# Designing an antibody against an EthD domain, one variant at a time

A lysine on a helix of the target sat at the centre of a small gathering of antibody side chains: aspartates paired with its charge, and a tryptophan lay against it. The target was an EthD domain-containing protein from Actinomycetes, and the binder was an antibody Fv. Every structure and binding outcome here was computed by a model rather than measured.

Target sequence: MIKYIALYKRPADAEDFDEKYFGSHLPLIDRTPGLLRQEVAHVTRTYVPGFLGDAEPYLIAELYFESEAAMKAAFKSPEWQAGGANLTEIGGMDLVAMFAAEIKEEL

Starting design: VH: QITLKESGPTLVKPTQTLTLTCTFSGFSLTEEGVYVSWIRQPPGKALEWLASIDWDDDKYNNPSLKSRLTVTKDTSKNQVVLTMTNMDPVDTATYYCARVDMILNFFPIFTVWGQGTLVTVSS VL: DIQMTQSPSSLSTSVGDRVTITCRASQGILVNLAWYQQKPGKAPKLLIYAASFLQSGVASRFSGSGSGTDFTFTISSLQPEDVATYFCQQYKNYPWTFGQGTKLEIK

Predicted complex (target, then binder):
Amino acid sequence: MIKYIALYKRPADAEDFDEKYFGSHLPLIDRTPGLLRQEVAHVTRTYVPGFLGDAEPYLIAELYFESEAAMKAAFKSPEWQAGGANLTEIGGMDLVAMFAAEIKEEL
Amino acid sequence: QITLKESGPTLVKPTQTLTLTCTFSGFSLTEEGVYVSWIRQPPGKALEWLASIDWDDDKYNNPSLKSRLTVTKDTSKNQVVLTMTNMDPVDTATYYCARVDMILNFFPIFTVWGQGTLVTVSS
Amino acid sequence: DIQMTQSPSSLSTSVGDRVTITCRASQGILVNLAWYQQKPGKAPKLLIYAASFLQSGVASRFSGSGSGTDFTFTISSLQPEDVATYFCQQYKNYPWTFGQGTKLEIK
Repeated sequence: MIKYIALYKRPADAEDFDEKYFGSHLPLIDRTPGLLRQEVAHVTRTYVPGFLGDAEPYLIAELYFESEAAMKAAFKSPEWQAGGANLTEIGGMDLVAMFAAEIKEEL
Repeated sequence: QITLKESGPTLVKPTQTLTLTCTFSGFSLTEEGVYVSWIRQPPGKALEWLASIDWDDDKYNNPSLKSRLTVTKDTSKNQVVLTMTNMDPVDTATYYCARVDMILNFFPIFTVWGQGTLVTVSS
Repeated sequence: DIQMTQSPSSLSTSVGDRVTITCRASQGILVNLAWYQQKPGKAPKLLIYAASFLQSGVASRFSGSGSGTDFTFTISSLQPEDVATYFCQQYKNYPWTFGQGTKLEIK
């Protein structure tokens, strides 16, 4: 199982960002073919600072796919690309780092 | 440095099949998120996207021309080949190949173009 | 198919002037729009993607804006080397389509 992770820095107007993220972005990404689920969480506390320099982490999105092949096929979809266009419209593309990770263990 | 170059005949008769080769360097079409596309520009007219082939060998054709177009790749030679059947004088154009990148993992953008080759279709 | 309509079709102006070119999509494309420069006898060159993101190595006098159906390309201060045809391109849906171009000349 593959996880696609988006880590967001704190936006200048967090309330406005949240309204747009949960109101428009999340539903668009949810249309992505092959997406099993997404989990979105606010960061409540940084225990070990400094990895992002002076920036504070703010929001984490985790997207689940059955396999790397399913994730790569999803990236070619117009639904995924519309999610990226929307993320740009709401200012999120300036705040985000993205990575993919393979799930090795379940507890 | 990434480069692409189109090669093939510059003069074709009506009804003949056009075969163009795009030879590129500085990348491999096995690289994730990379496509090679064919685009044409008739003299004095807008550019028209024809076809694309991606790193997974998935193929995309302009629906208006789909029965006439074949795109294939040879990754060992860094080549993409366009075949276009039943050529007509209205197909006279400069033909380009171009690299597409998935910029920021969301945006399929023509990032590097070849110099183009003029193909004239004339009886 | 999504049709892209540019205005004006040609423009003649002076060095140092502000240049504005518009592009209209026949249906909404979010920010899935790129701008290209094509100099006589040369291949097209990417200037702007995602409606407003400047490609690396492109002069800062070039800019773009818009979302949905209406897009604007601006040269803040025209330089002699900017003589070219400029065109927009949408990548929201296949087939990817181009505007007819705007030919820019210097008086």

Numbering runs sequentially along each chain. Binder residues are marked VH or VL, and unmarked residues belong to the target.

That lysine was K76, held by VH D54, VH W55, VH D56 and VH D58 in CDR-H2. CDR-H3 covered a largely nonpolar patch around W80, G84 and M93, while VL lay along the helical stretch bearing A85, T88 and E89. A script chose the replacements, and each variant was built on and compared with the working design, the best one up to that point.

## VH M102F

After VH M102F, the binder showed a loss in predicted affinity relative to the starting design. The methionine, in CDR-H3, had rested against Q81. Phenylalanine lay against F75 and K76 instead, and VH F107 lost touch with A85. The new packing apparently did not repay what was given up, so the starting design stayed.

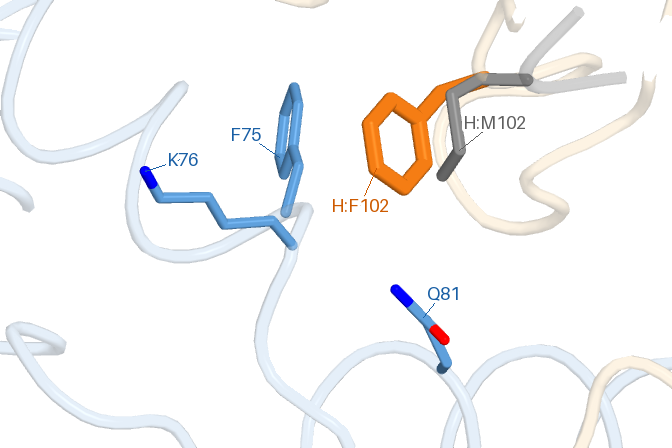
VH M102F beside target F75, K76 and Q81, with the old side chain in gray, the new one in orange and the target residues in blue. These views use one predicted model apiece and draw its polar contacts as dashes; some don't hold up in repeat predictions, and the text doesn't count them.

## VH F106Y

VH F106Y was worth a look, because a single added hydroxyl impaired predicted binding. At this CDR-H3 position, either ring touched W80, G84, M93 and M98, so the contacts did not explain the loss. One possibility is the cost of burying a polar group in greasy surroundings without a hydrogen-bond partner. Phenylalanine was retained.

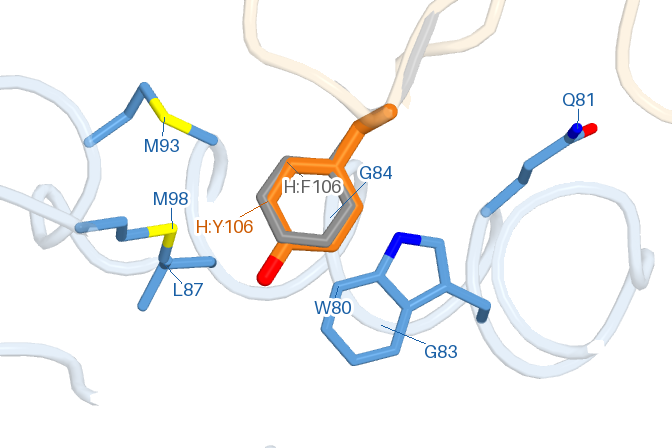
VH F106Y among target residues including W80, G84, M93 and M98.

## VH L104K and VL N32D/Q55H

Adding VH L104K and VL N32D/Q55H made modelled binding tighter. In CDR-L1, VL N32 had only grazed Q81 and A85, whereas aspartate, a good acceptor for a glutamine amide, hydrogen-bonded to Q81. In CDR-H3, VH K104 leaned on M93 as leucine had, something lysine's long hydrocarbon stem allows. VL position 55, in CDR-L2, made no lasting target contact in either form.

Some packing disappeared: VH M102 on Q81, VH F107 on A85 and VL L30 on E89. The new hydrogen bond was a plausible source of the gain, but no replacement was tested alone. All three entered the working design.

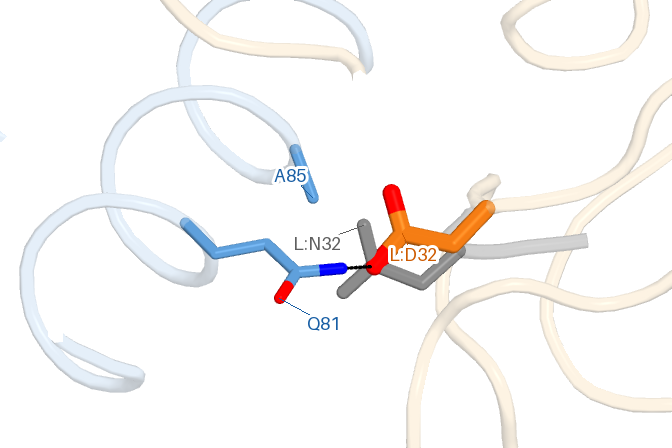
VL N32D with target Q81 and A85.

## VL V31K/F53L

When VL V31K/F53L was made, predicted recognition of the target deteriorated. In CDR-L1, lysine kept valine's contacts with T88 and E89, but lost A85 and formed no salt bridge with the glutamate. In CDR-L2, leucine touched T88 and M93 but no longer reached D94 as phenylalanine had. VH K104 gained a hydrogen bond to the M93 backbone, yet the thinner VL packing may have mattered more. The pair was dropped.

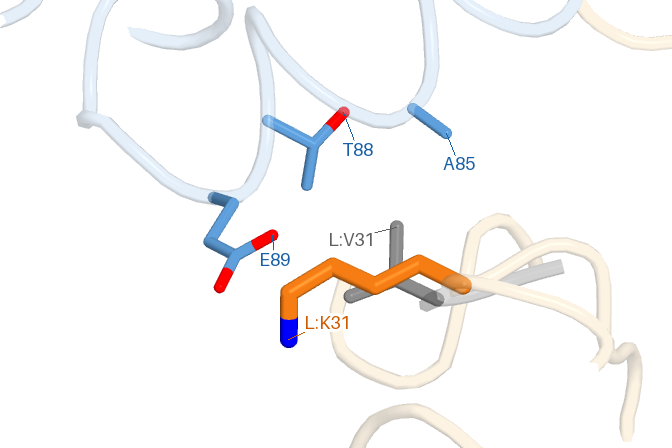
VL V31K with target A85, T88 and E89.

## VH M102F, revisited

The predicted affinity of the VH M102F variant, set against the updated working design, came out ahead. The methionine now only brushed F75, and phenylalanine added packing against K76, although VH F106 lost contact with M98.

The same replacement had hurt earlier, when it cost a contact with Q81. By now the methionine had already left that glutamine and VL D32 had engaged it, so there was probably less to lose. VH F102 was carried forward.

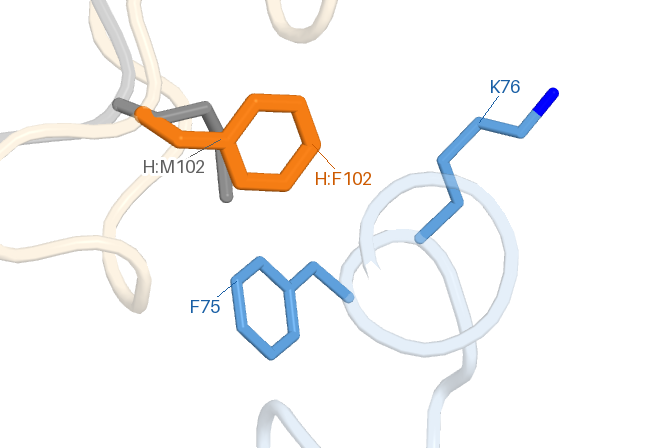
VH M102F with target F75 and K76.

## VL D32F

After VL D32F, the binder showed roughly the same computed affinity as the working design. The ring lay across Q81 and A85 but could not keep aspartate's hydrogen bond, and the backbone hydrogen bond between VL Y91 and Q81 also went. Meanwhile VH K104 picked up packing with M98, and VH N105 with Y4. Added packing seemed to offset the lost polar bonds. With no clear gain, aspartate stayed.

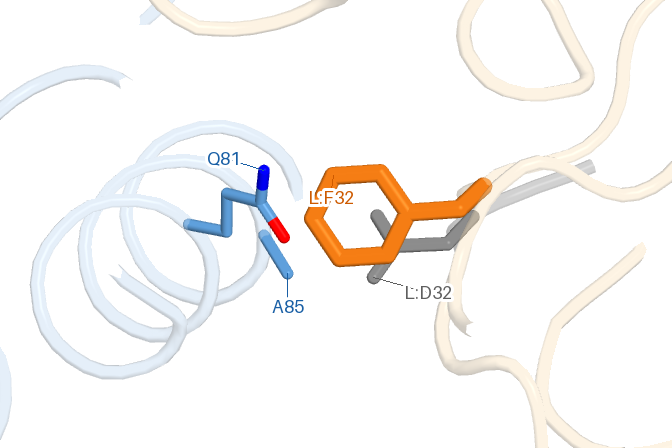
VL D32F with target Q81 and A85.

## VH W55Y

VH W55Y deserved a look, because trading one aromatic for another impaired modelled binding. Tryptophan had spanned K72 and K76 from CDR-H2, while tyrosine reached only K76. VH F102 also came off K76 and VL D32 stopped packing against Q81, though VH F106 regained M98. The broader indole may have been a better platform for the lysine stems, and it was kept.

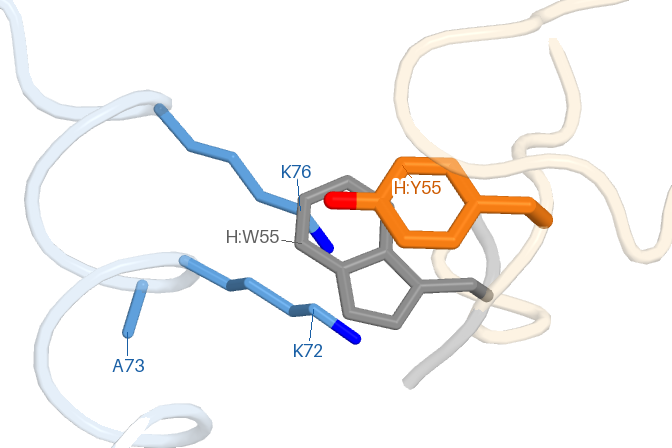
VH W55Y with target K72, A73 and K76.

## VH K104L and VL D32R

Adding VH K104L and VL D32R was predicted to make binding weaker. The restored leucine still touched M93. Arginine, however, settled against A85, giving up aspartate's packing and hydrogen bond with Q81, and the backbone bond between VL Y91 and Q81 vanished too.

CDR-H3 gained packing against Q81, G84 and M98 without rescuing the variant. Since phenylalanine at VL 32 had shed the same hydrogen bonds at no clear cost, their loss was an incomplete explanation. Arginine's charge or the removal of VH K104 may have contributed. Neither replacement was kept.

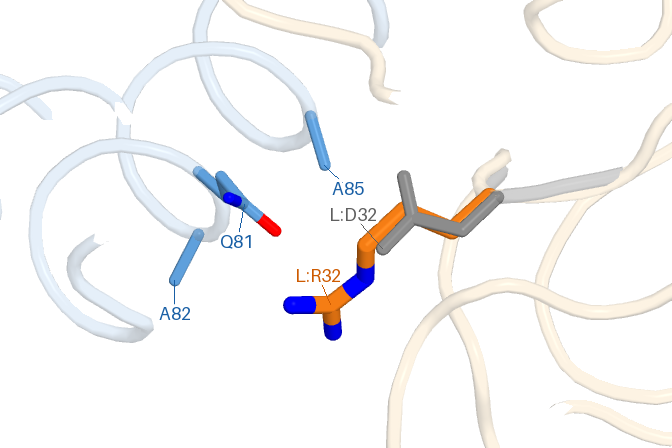
VL D32R with target Q81, A82 and A85.

## VH K104G and VL V31Y/Y91K

Once VH K104G and VL V31Y/Y91K were made, predicted recognition deteriorated sharply. Previously, VH K104 had touched M93, VL V31 had nestled against A85, T88 and E89, and VL Y91 in CDR-L3 had shared a backbone hydrogen bond with Q81. The variant could not be placed reliably on the target, so its contacts could not be read. Removing one side chain, enlarging another and adding a charge may have disturbed several loops at once. The working design stood.

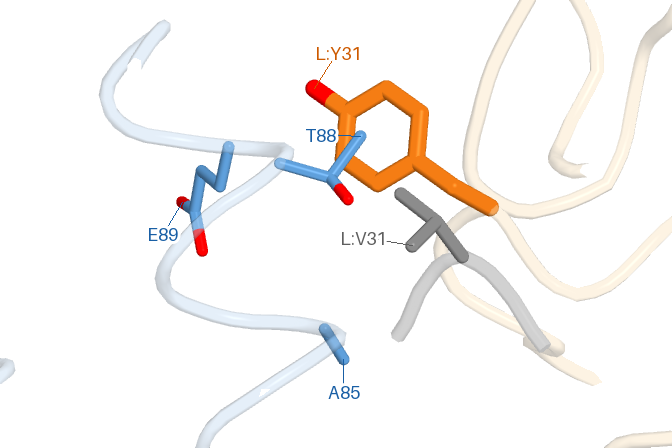
VL V31Y with target A85, T88 and E89.

## VH F102Y/F106N

Set against the working design, the VH F102Y/F106N variant came out behind in predicted affinity. Tyrosine at VH 102 kept K76 and added F75. Asparagine at VH 106 held only G84, letting go of W80 and M93, and VL D32 lost its hold on Q81. A small polar side chain on the nonpolar patch was the likelier cause, although the two effects were not separated. Both phenylalanines remained.

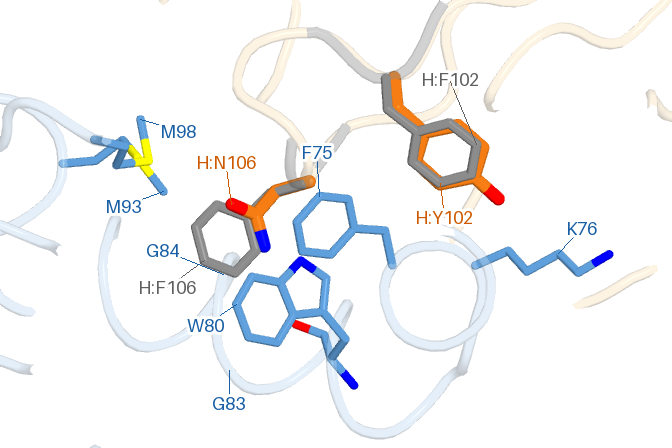
VH F102Y/F106N with target residues including F75, K76, W80, G84 and M93.

## VH D56I/D58G

After VH D56I/D58G, the binder showed a drop in expected affinity. Both CDR-H2 aspartates had formed salt bridges with K76. Isoleucine scarcely reached the lysine, and glycine made no persistent target contact. VH F107 gained packing against G84, but that was probably poor compensation for stripping charged partners from K76. The variant was set aside.

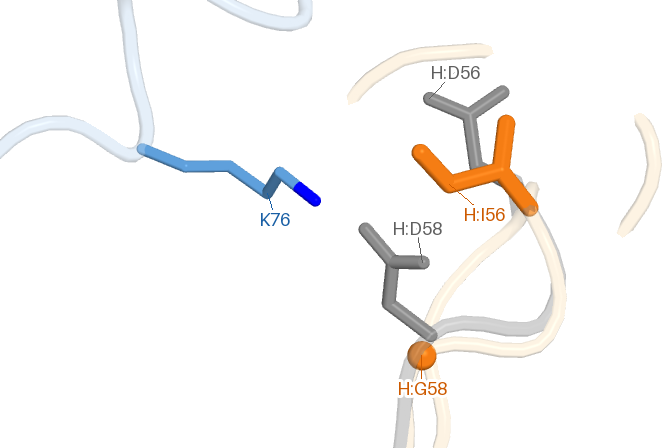
VH D56I/D58G with target K76.

## VH W55Y and VL F53Y

VH W55Y with VL F53Y merited a look, because the pair impaired predicted binding. VL Y53 kept T88 and M93 while adding packing and a hydrogen bond with D94, and this time VH Y55 reached both K72 and K76. VH E32 gained a salt bridge with K72, and CDR-H3 added packing against G84 and M98.

These contacts did not readily explain the result. As with VH W55Y alone, however, VH F102 came off K76, hinting that tryptophan helped to position that ring. Neither tyrosine was adopted.

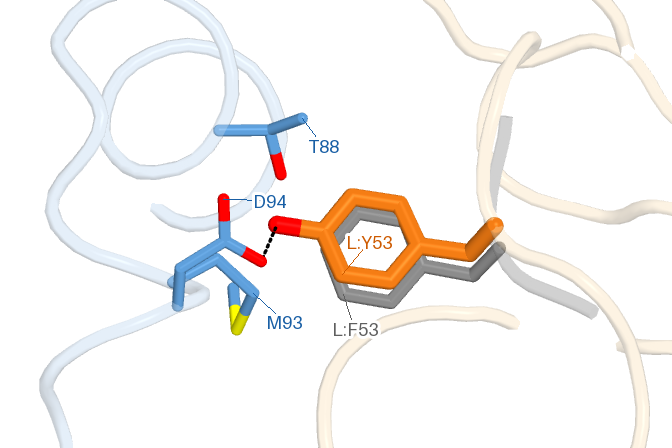
VL F53Y with target T88, M93 and D94.

## VH W55L/K104R and VL Y91F

Adding VH W55L/K104R and VL Y91F made computed binding weaker. Leucine at VH 55 lost tryptophan's contacts with K72 and K76. VH R104 still lay against M93 and added hydrogen bonds to the backbones of M93 and V96, while VH F107 gained G84. VL F91 preserved the backbone bond with Q81, which needed no hydroxyl. Losing the tryptophan was the most plausible cause, in line with the other variants at that position. The working design was unchanged.

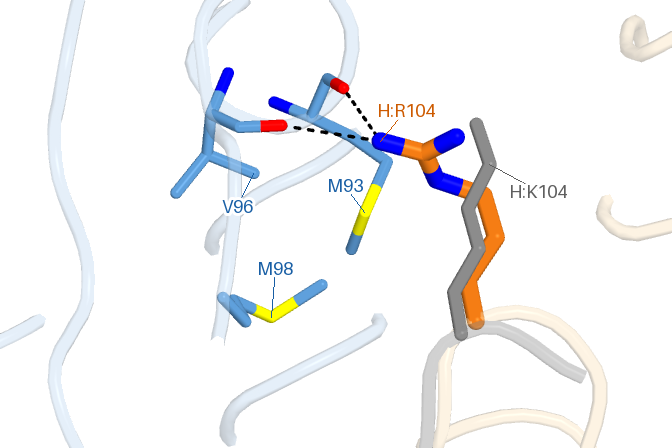
VH K104R with target M93, V96 and M98.

## VH D56S and VL S52R

When VH D56S and VL S52R were made, predicted recognition of the target improved. Serine exchanged aspartate's salt bridge for a hydrogen bond to K76, so the lysine kept a polar partner there. In CDR-L2, VL S52 had made no regular target contact, but the much longer arginine formed a salt bridge with D94 and a hydrogen bond to the T88 backbone. That new attachment may have driven the gain, though it was not tested separately. Both replacements joined the working design.

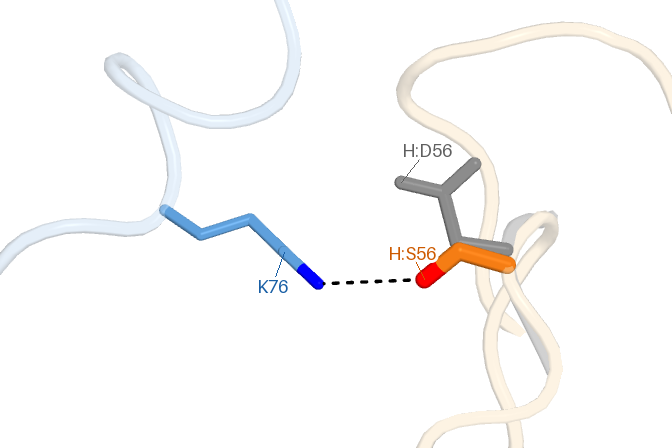
VH D56S with target K76.

## VH F102L and VL F53I

The modelled affinity of the variant carrying VH F102L and VL F53I came out behind that of the working design. VH F102 had been touching F75 and K76, and leucine kept only F75. VL F53 had covered T88, M93 and D94, and isoleucine kept only M93. VH E32 also slipped away from A69. Both new side chains were hydrophobic, which suggested that the rings' size and shape mattered at one or both sites. The pair was discarded.

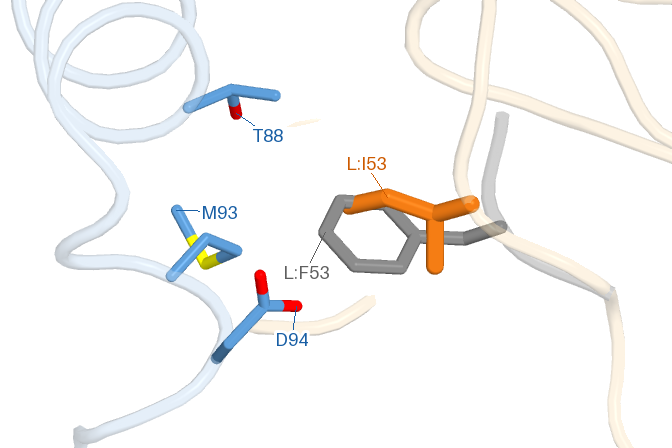
VL F53I with target T88, M93 and D94.

## The final design: VH D56S/M102F/L104K and VL N32D/S52R/Q55H

The best design overall carried these six replacements. It was predicted to bind far better than the starting design, with a confidently modelled interface.

Final design: VH: QITLKESGPTLVKPTQTLTLTCTFSGFSLTEEGVYVSWIRQPPGKALEWLASIDWSDDKYNNPSLKSRLTVTKDTSKNQVVLTMTNMDPVDTATYYCARVDFIKNFFPIFTVWGQGTLVTVSS VL: DIQMTQSPSSLSTSVGDRVTITCRASQGILVDLAWYQQKPGKAPKLLIYAARFLHSGVASRFSGSGSGTDFTFTISSLQPEDVATYFCQQYKNYPWTFGQGTKLEIK

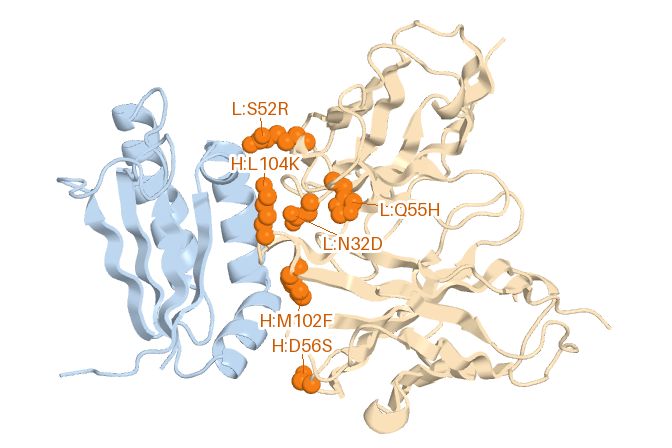
The whole final complex, with the target in pale blue, the binder in pale orange and the side chains that differ from the start as orange spheres.

## What this target wants from a binder

Around K76, the predictions favored polar partners for the charge and aromatic rings alongside: aspartates at VH 54 and VH 58, serine or aspartate at VH 56, and tryptophan at VH 55. Phenylalanine at VH 102 was favored only in the later background, so a rejected replacement can be worth retrying after its surroundings change.

On the patch formed by W80, G84 and M93, they favored phenylalanine at VH 106, with VH K104 and VH F107 also covering M93. VH N105 hydrogen-bonded to Y4 and W80 but was never varied. Beside Q81, VL 32 did about equally well as a hydrogen-bonding aspartate or a packing phenylalanine. From A85 to D94, the best model used a compact valine at VL 31, a long, positive arginine at VL 52 and a phenylalanine at VL 53.

The predictions argued against polar groups at VH 106 and smaller side chains at VH 55. Less directly, because the replacements came in groups, they disfavored removing polar partners from K76, enlarging VL 31, placing arginine at VL 32, and trading the rings at VH 102 and VL 53 for aliphatic side chains. Extra hydrogen bonds elsewhere did not rescue variants that gave up this aromatic packing.